Substitutions in a nanobody against an anti-anti-sigma factor

The target is the anti-anti-sigma regulatory factor (antagonist of anti-sigma factor) from Gammaproteobacteria.

Target sequence: MSVETKSSTDGSVTISIRGQFDFGVVNQFRKAYEAHPQARSFCVDMRQTVRIDSSALGMLLNMRLYLGGNRAKIRIINCSNEIRKIFEIAKFEKSFIIESDADVL

Starting nanobody, numbered sequentially along the chain: EVQLVESGGGLVKPGGSLRLSCAASGFTIRGYMMAWFRQAPGKEREFVSAILAGVITFYADSVKGRFTISRDNAKNSLYLQMNSLRAEDTAVYYCAAVGYLTAGFGKPESVDYWGQGTLVTVSS

All structures and binding outcomes described here are computed predictions, not measurements.

The first variant makes the substitutions R30Y/F58E/G99N in the binder. R30 in CDR1 rests against target F23, F58 in CDR2 against target I89, and G99 in CDR3 grazes target I52, D53 and S54. Predicted affinity decreases sharply, and the starting design remains the running best. No reliable pose emerges. A charge beside a hydrophobic isoleucine may be costly, but the three effects cannot be separated.

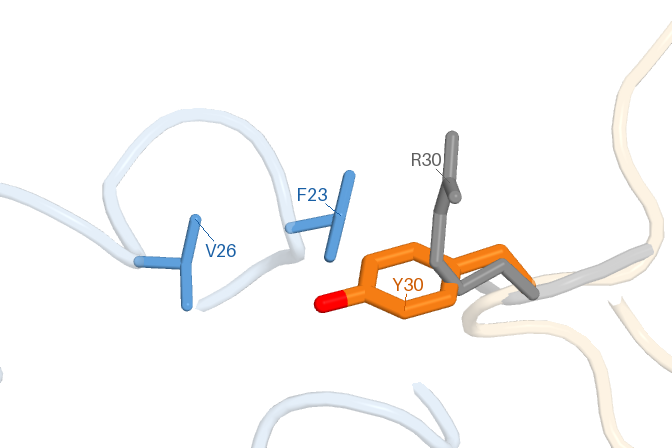
R30Y near target F23 and V26, overlaid on the earlier pose, with the old side chain gray, the new one orange and target residues blue. The close-ups each come from a single predicted structure, whose polar contacts are dashed; a bond that most other predictions lack is treated as absent in the text.

In M33L/L52N/F105G, binder M33 starts out brushing target S54, while L52 meets target S54 and L57, and F105 covers target I86 and I89. The result is a large decrease in predicted affinity. The binder's placement becomes uncertain, plausibly because two hydrophobic contacts with the target's helices are removed together.

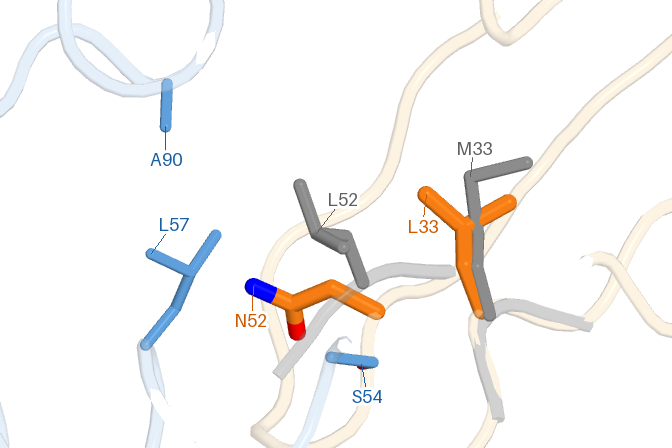
L52N and M33L overlaid on the earlier pose, near target S54 and L57.

A53H/L101K/A103M alters three binder residues whose backbones hydrogen bond to target S54, I52 and E82, respectively. L101 also lies against target D53, L57 and I86. Predicted affinity falls steeply. There is no dependable structure to inspect, though lysine would probably be hard to bury among the nonpolar neighbors of binder position 101.

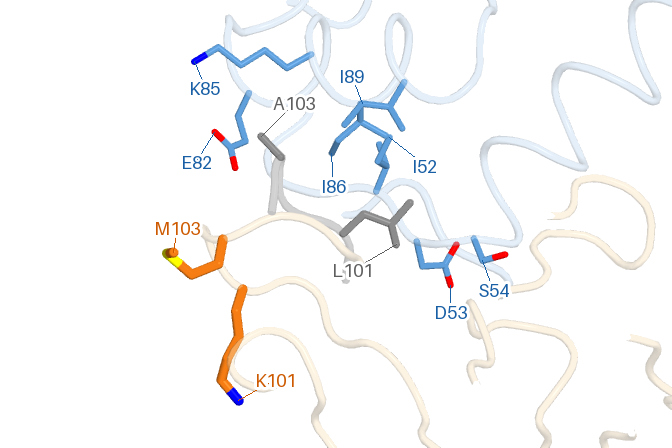
L101K and A103M overlaid on the earlier pose, with target I52, D53, E82 and I86.

L52I/G99F changes the CDR2 leucine that contacts target S54 and L57, along with the CDR3 glycine near target D53. Again predicted affinity decreases greatly. The isoleucine keeps both contacts, the phenylalanine only skims target D53 and S54, and binder L101 gains packing against target I52. These contacts do not explain the loss.

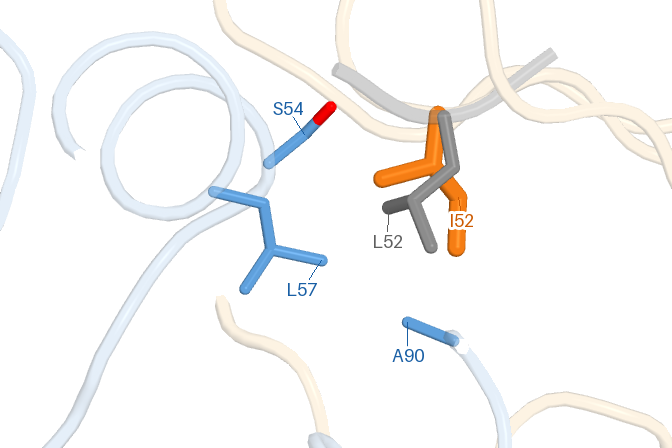
L52I beside target S54, L57 and A90.

The next variant, L52Y/F58V/A103Y, replaces binder residues lying against target L57, I89 and K85, respectively. Predicted affinity drops far below that of the running best, and no pose can be trusted. The two tyrosines may need more room than these sites offer.

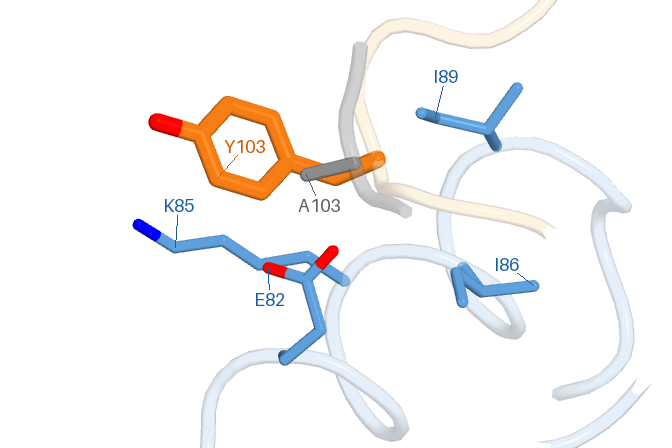
A103Y among target E82, K85, I86 and I89.

G31Y/Y32W enlarges neighboring CDR1 residues. Both lightly touch target S54, and G31 also grazes target D53 and S55. A large decrease in predicted affinity follows, with the binding position unresolved. Added bulk so close to the target could hold the rest of the binder away.

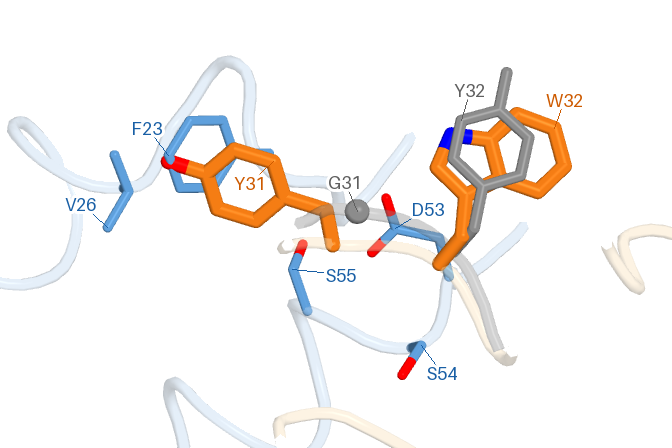
G31Y and Y32W overlaid on the earlier pose, near target F23, D53, S54 and S55.

Y32L/L101R exchanges the tyrosine at the edge of target S54 and the leucine seated against target D53, L57 and I86. Predicted affinity is much lower. The complex is too uncertain to read, but arginine, like lysine before it, probably suits the leucine's largely hydrophobic site poorly.

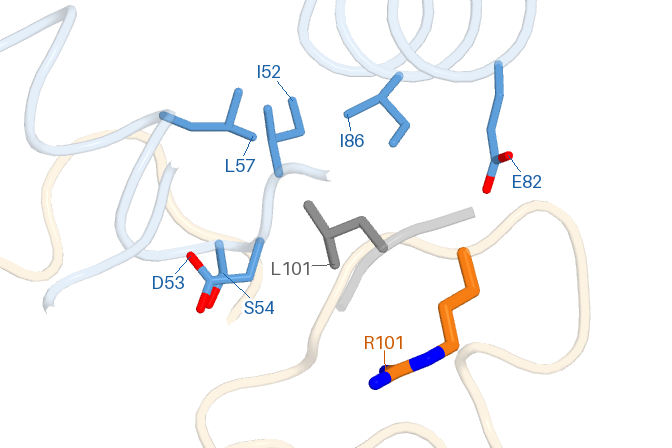
L101R with target I52, D53, L57 and I86.

A53R/G54D/F58H lies wholly in CDR2, where A53 bonds to target S54 and touches target L57, G54 grazes that same serine, and F58 meets target I89. Predicted affinity decreases steeply, without a credible pose. Larger, charged residues may prevent the close approach that the backbone hydrogen bond requires.

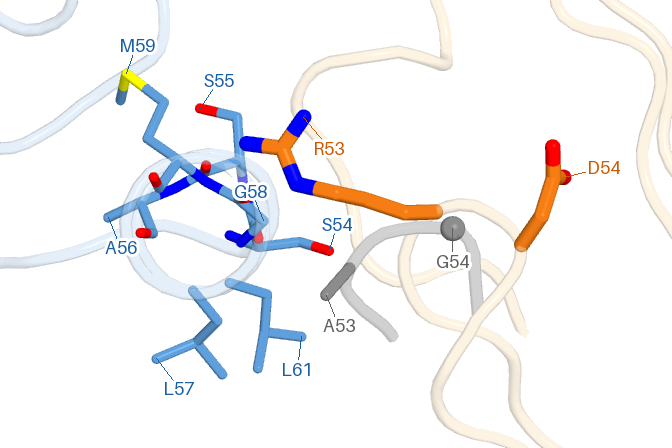
A53R and G54D overlaid on the earlier pose, beside target S54, L57, G58 and L61.

In CDR1, R30M/G31Y/M33Q replaces the arginine on target F23 and two residues in faint contact with target S54. The decrease in predicted affinity is large, and the binder has no settled placement. Both variants containing G31Y fare badly, which suggests crowding there, although neither tests it alone.

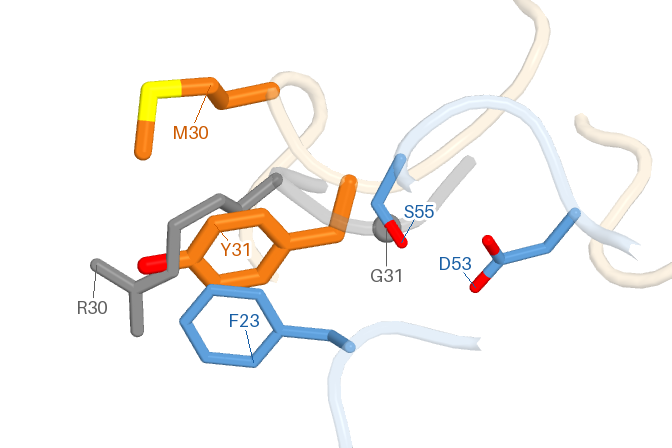
G31Y and R30M near target F23, D53 and S55.

L52M/Y100F changes the leucine on target S54 and L57 and removes a hydroxyl from CDR3. Binder Y100 spreads across target loop residues Q20, D22, R51, I52 and D53, and hydrogen bonds to D22. Predicted affinity decreases sharply. Methionine retains the leucine's contacts, but phenylalanine loses target D22 and I52, including the hydrogen bond. Binder A53 shifts its packing from target L57 to S54, which binder L101 now also contacts. The missing hydroxyl is a likely cause, though L52M may contribute.

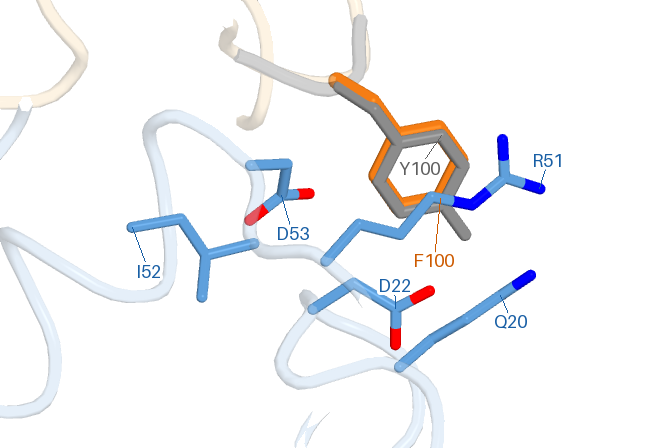
Y100F against target Q20, D22, R51, I52 and D53.

Y100W/L101N/A103D replaces the CDR3 residues that hydrogen bond to target D22, I52 and E82, respectively. Predicted affinity falls a long way, and no reliable complex is modelled. Possible costs include losing the hydroxyl, losing the leucine's nonpolar surface and placing an acid beside target E82.

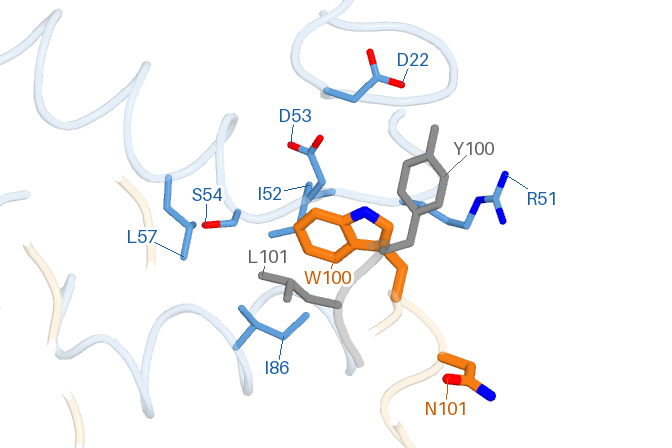
Y100W and L101N overlaid on the earlier pose, with target D22, R51, I52 and L57.

A53G/G99K removes the methyl group beside target L57 and adds a long, basic side chain where glycine only grazes target I52, D53 and S54. Predicted affinity increases, and this variant becomes the running best. Binder K99 forms a salt bridge with target D53, while binder G53 keeps a hydrogen bond to target S54 and adds one between their backbones. Binder I56 now reaches target L57 and L61, and binder L101 packs against target I52. Glycine may let CDR2 settle closer, and lysine offers a complementary charge that asparagine and phenylalanine lack. Either or both could account for the gain.

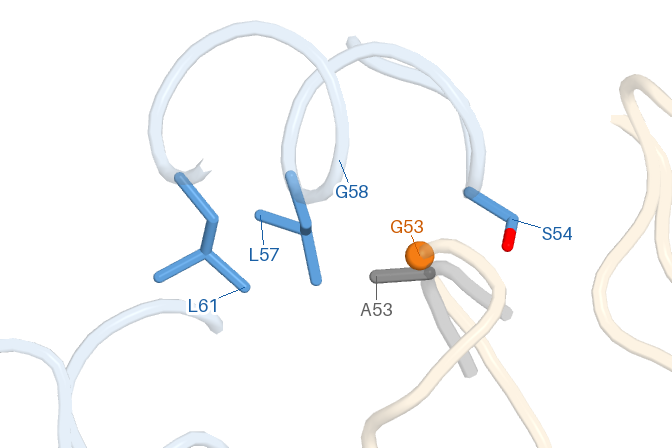
A53G beside target S54, L57, G58 and L61.

On this background, R30G/A103P removes the side chain lying on target F23 and replaces the alanine that touches target K85 and bonds through its backbone to target E82. Predicted affinity is essentially unchanged, so neither substitution is kept. G30 merely brushes target S55. Proline, which has no backbone NH to donate, loses the hydrogen bond but rests against target E82, K85 and I86. Its packing may offset the losses, or the lost contacts may matter little.

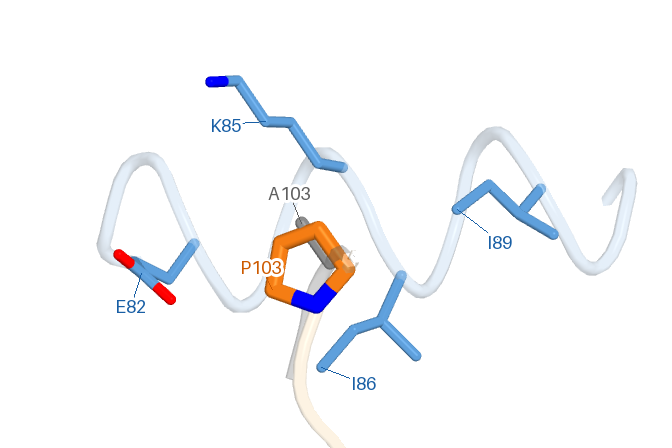
A103P among target E82, K85, I86 and I89.

R30Y/Y32F/L101D alters the CDR1 residues near target F23 and S54, plus the leucine that now contacts target I52, D53, S54, L57 and I86. Predicted affinity decreases greatly, leaving the pose in doubt. Aspartate would give up hydrophobic packing and bring a negative charge near target D53.

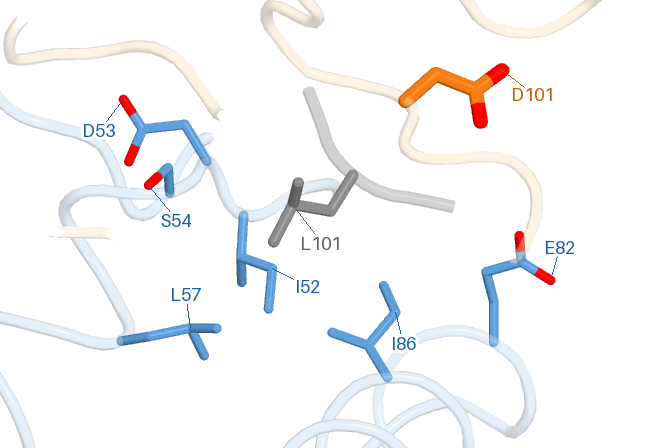
L101D overlaid on the earlier pose, with target I52, D53, L57 and I86.

G53Y/L101E changes the same leucine together with the binder glycine bonded to target S54. Here too predicted affinity drops steeply, and the new contacts cannot be assigned. Glutamate probably shares the drawbacks of aspartate, while tyrosine may obstruct the approach of CDR2.

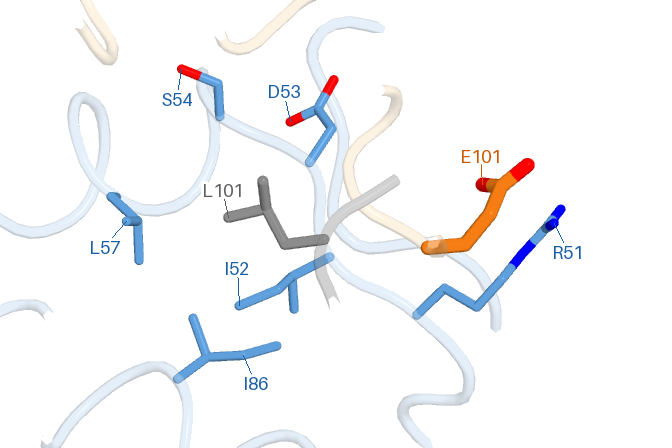
L101E overlaid on the earlier pose, with target R51, D53, L57 and I86.

R30I/F58L puts aliphatic side chains in place of the arginine on target F23 and the phenylalanine on target I89. An increase in predicted affinity makes this the running best. I30 maintains the contact with target F23, L58 only skims target I89, and binder F105 regains the packing against target I86 seen in the starting design. Isoleucine may be a better nonpolar partner for the aromatic ring, but its contribution cannot be separated from that of F58L.

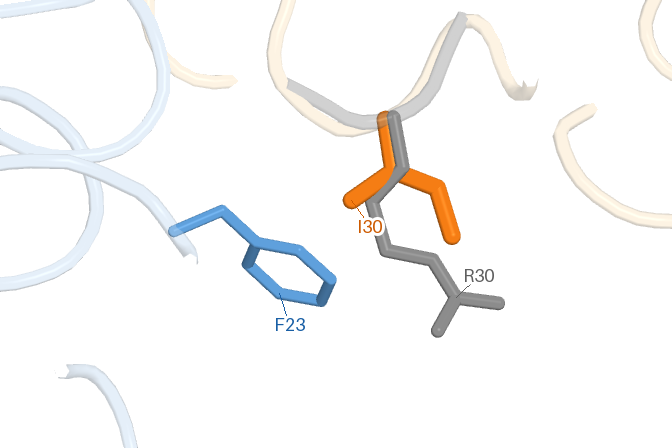
R30I beside target F23.

V55G/G104E/G106L acts at the margins of the interface. V55 in CDR2 lightly touches target L61, and neither CDR3 glycine has a persistent target contact. Predicted affinity increases, and all three substitutions pass into the running best. G55 and E104 make no lasting contact, L106 brushes target I89, and binder L101 loses its packing against target I52. The contacts leave the gain unexplained; a change in the loops' preferred shapes is one possibility.

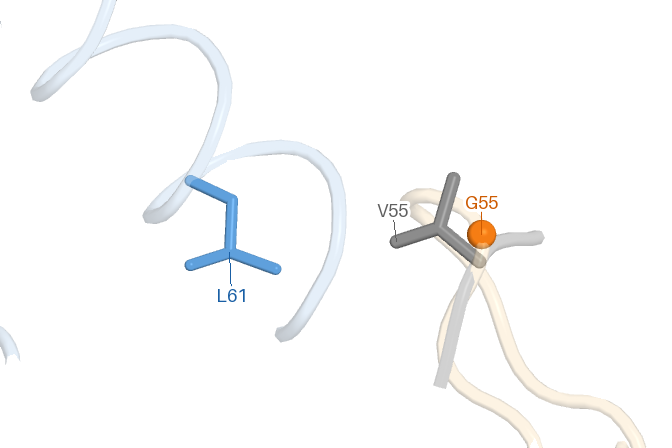
V55G near target L61.

In I56L/Y100H, the binder isoleucine initially lies against target L57, L61 and F92, and the tyrosine spans the target loops while bonding to target D22. Predicted affinity decreases, and the running best stands. L56 retains only target L57, and H100 only target R51. Binder L106 packs more closely against target I89, while binder L101 loses target S54. Reduced coverage at both substituted sites probably outweighs the added contact.

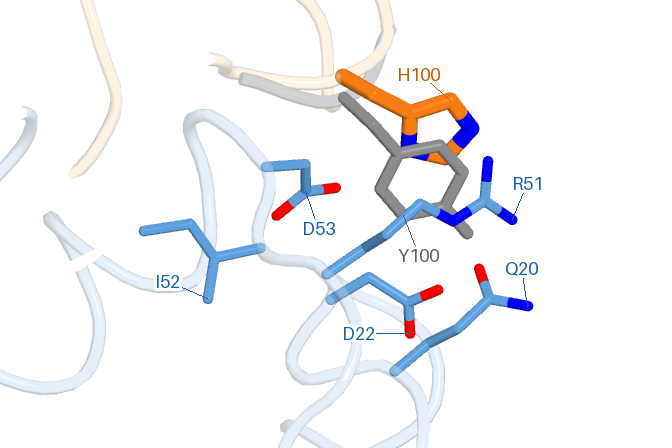
Y100H with target Q20, D22, R51, I52 and D53.

L52N/Y100T replaces a leucine that by now only grazes target S54 and L57, along with the tyrosine bonded to target D22. Predicted affinity shows a large decrease, with no trustworthy pose. Threonine is probably too short to span the target loops, and the polar asparagine may add to the cost.

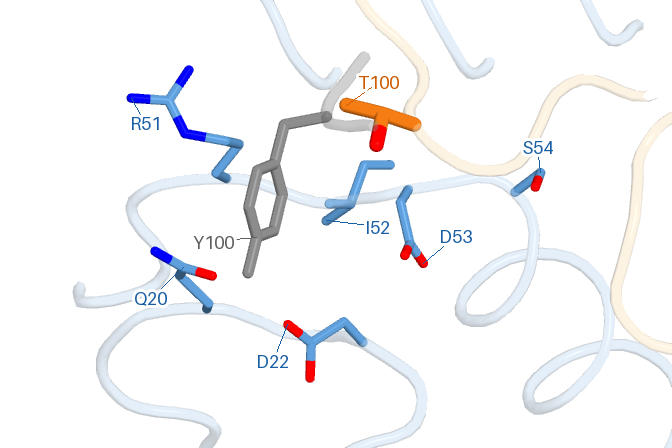
Y100T with target Q20, D22, R51 and D53.

The best design overall carries R30I/A53G/V55G/F58L/G99K/G104E/G106L. Its predicted affinity is far higher than that of the starting nanobody, and its interface is modelled with confidence.

Final sequence: EVQLVESGGGLVKPGGSLRLSCAASGFTIIGYMMAWFRQAPGKEREFVSAILGGGITLYADSVKGRFTISRDNAKNSLYLQMNSLRAEDTAVYYCAAVKYLTAEFLKPESVDYWGQGTLVTVSS

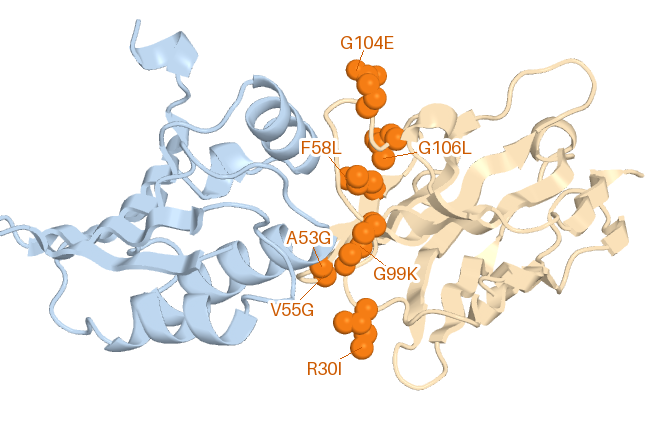
The final complex, with the target pale blue, the binder pale orange and side chains that differ from the start shown as orange spheres.

Against this target, the predictions favor a CDR3 with three adjacent, chemically distinct side chains. Lysine at binder position 99 pairs with target D53. Tyrosine at 100 covers the target loops and hydrogen bonds to target D22. Leucine at 101 packs against target L57 and I86 while its backbone bonds to target I52. Every variant replacing Y100 or L101 lowers predicted affinity, although each also carries other substitutions.

Around this center, the favored binder has glycine at 53 for close backbone contact with target S54, and hydrophobic side chains on the target's nonpolar patches: I30 on target F23, I56 on target L57, L61 and F92, and F105 on target I86 and I89. A compact residue at binder position 103 fits beside target E82 and K85, and no tested replacement for binder L52 appears in an improved design. With the caution that all substitutions come in combination, the predictions argue against charged or polar residues at binder position 101, bulky residues at 31 and 53, and even conservative replacements for the tyrosine at 100.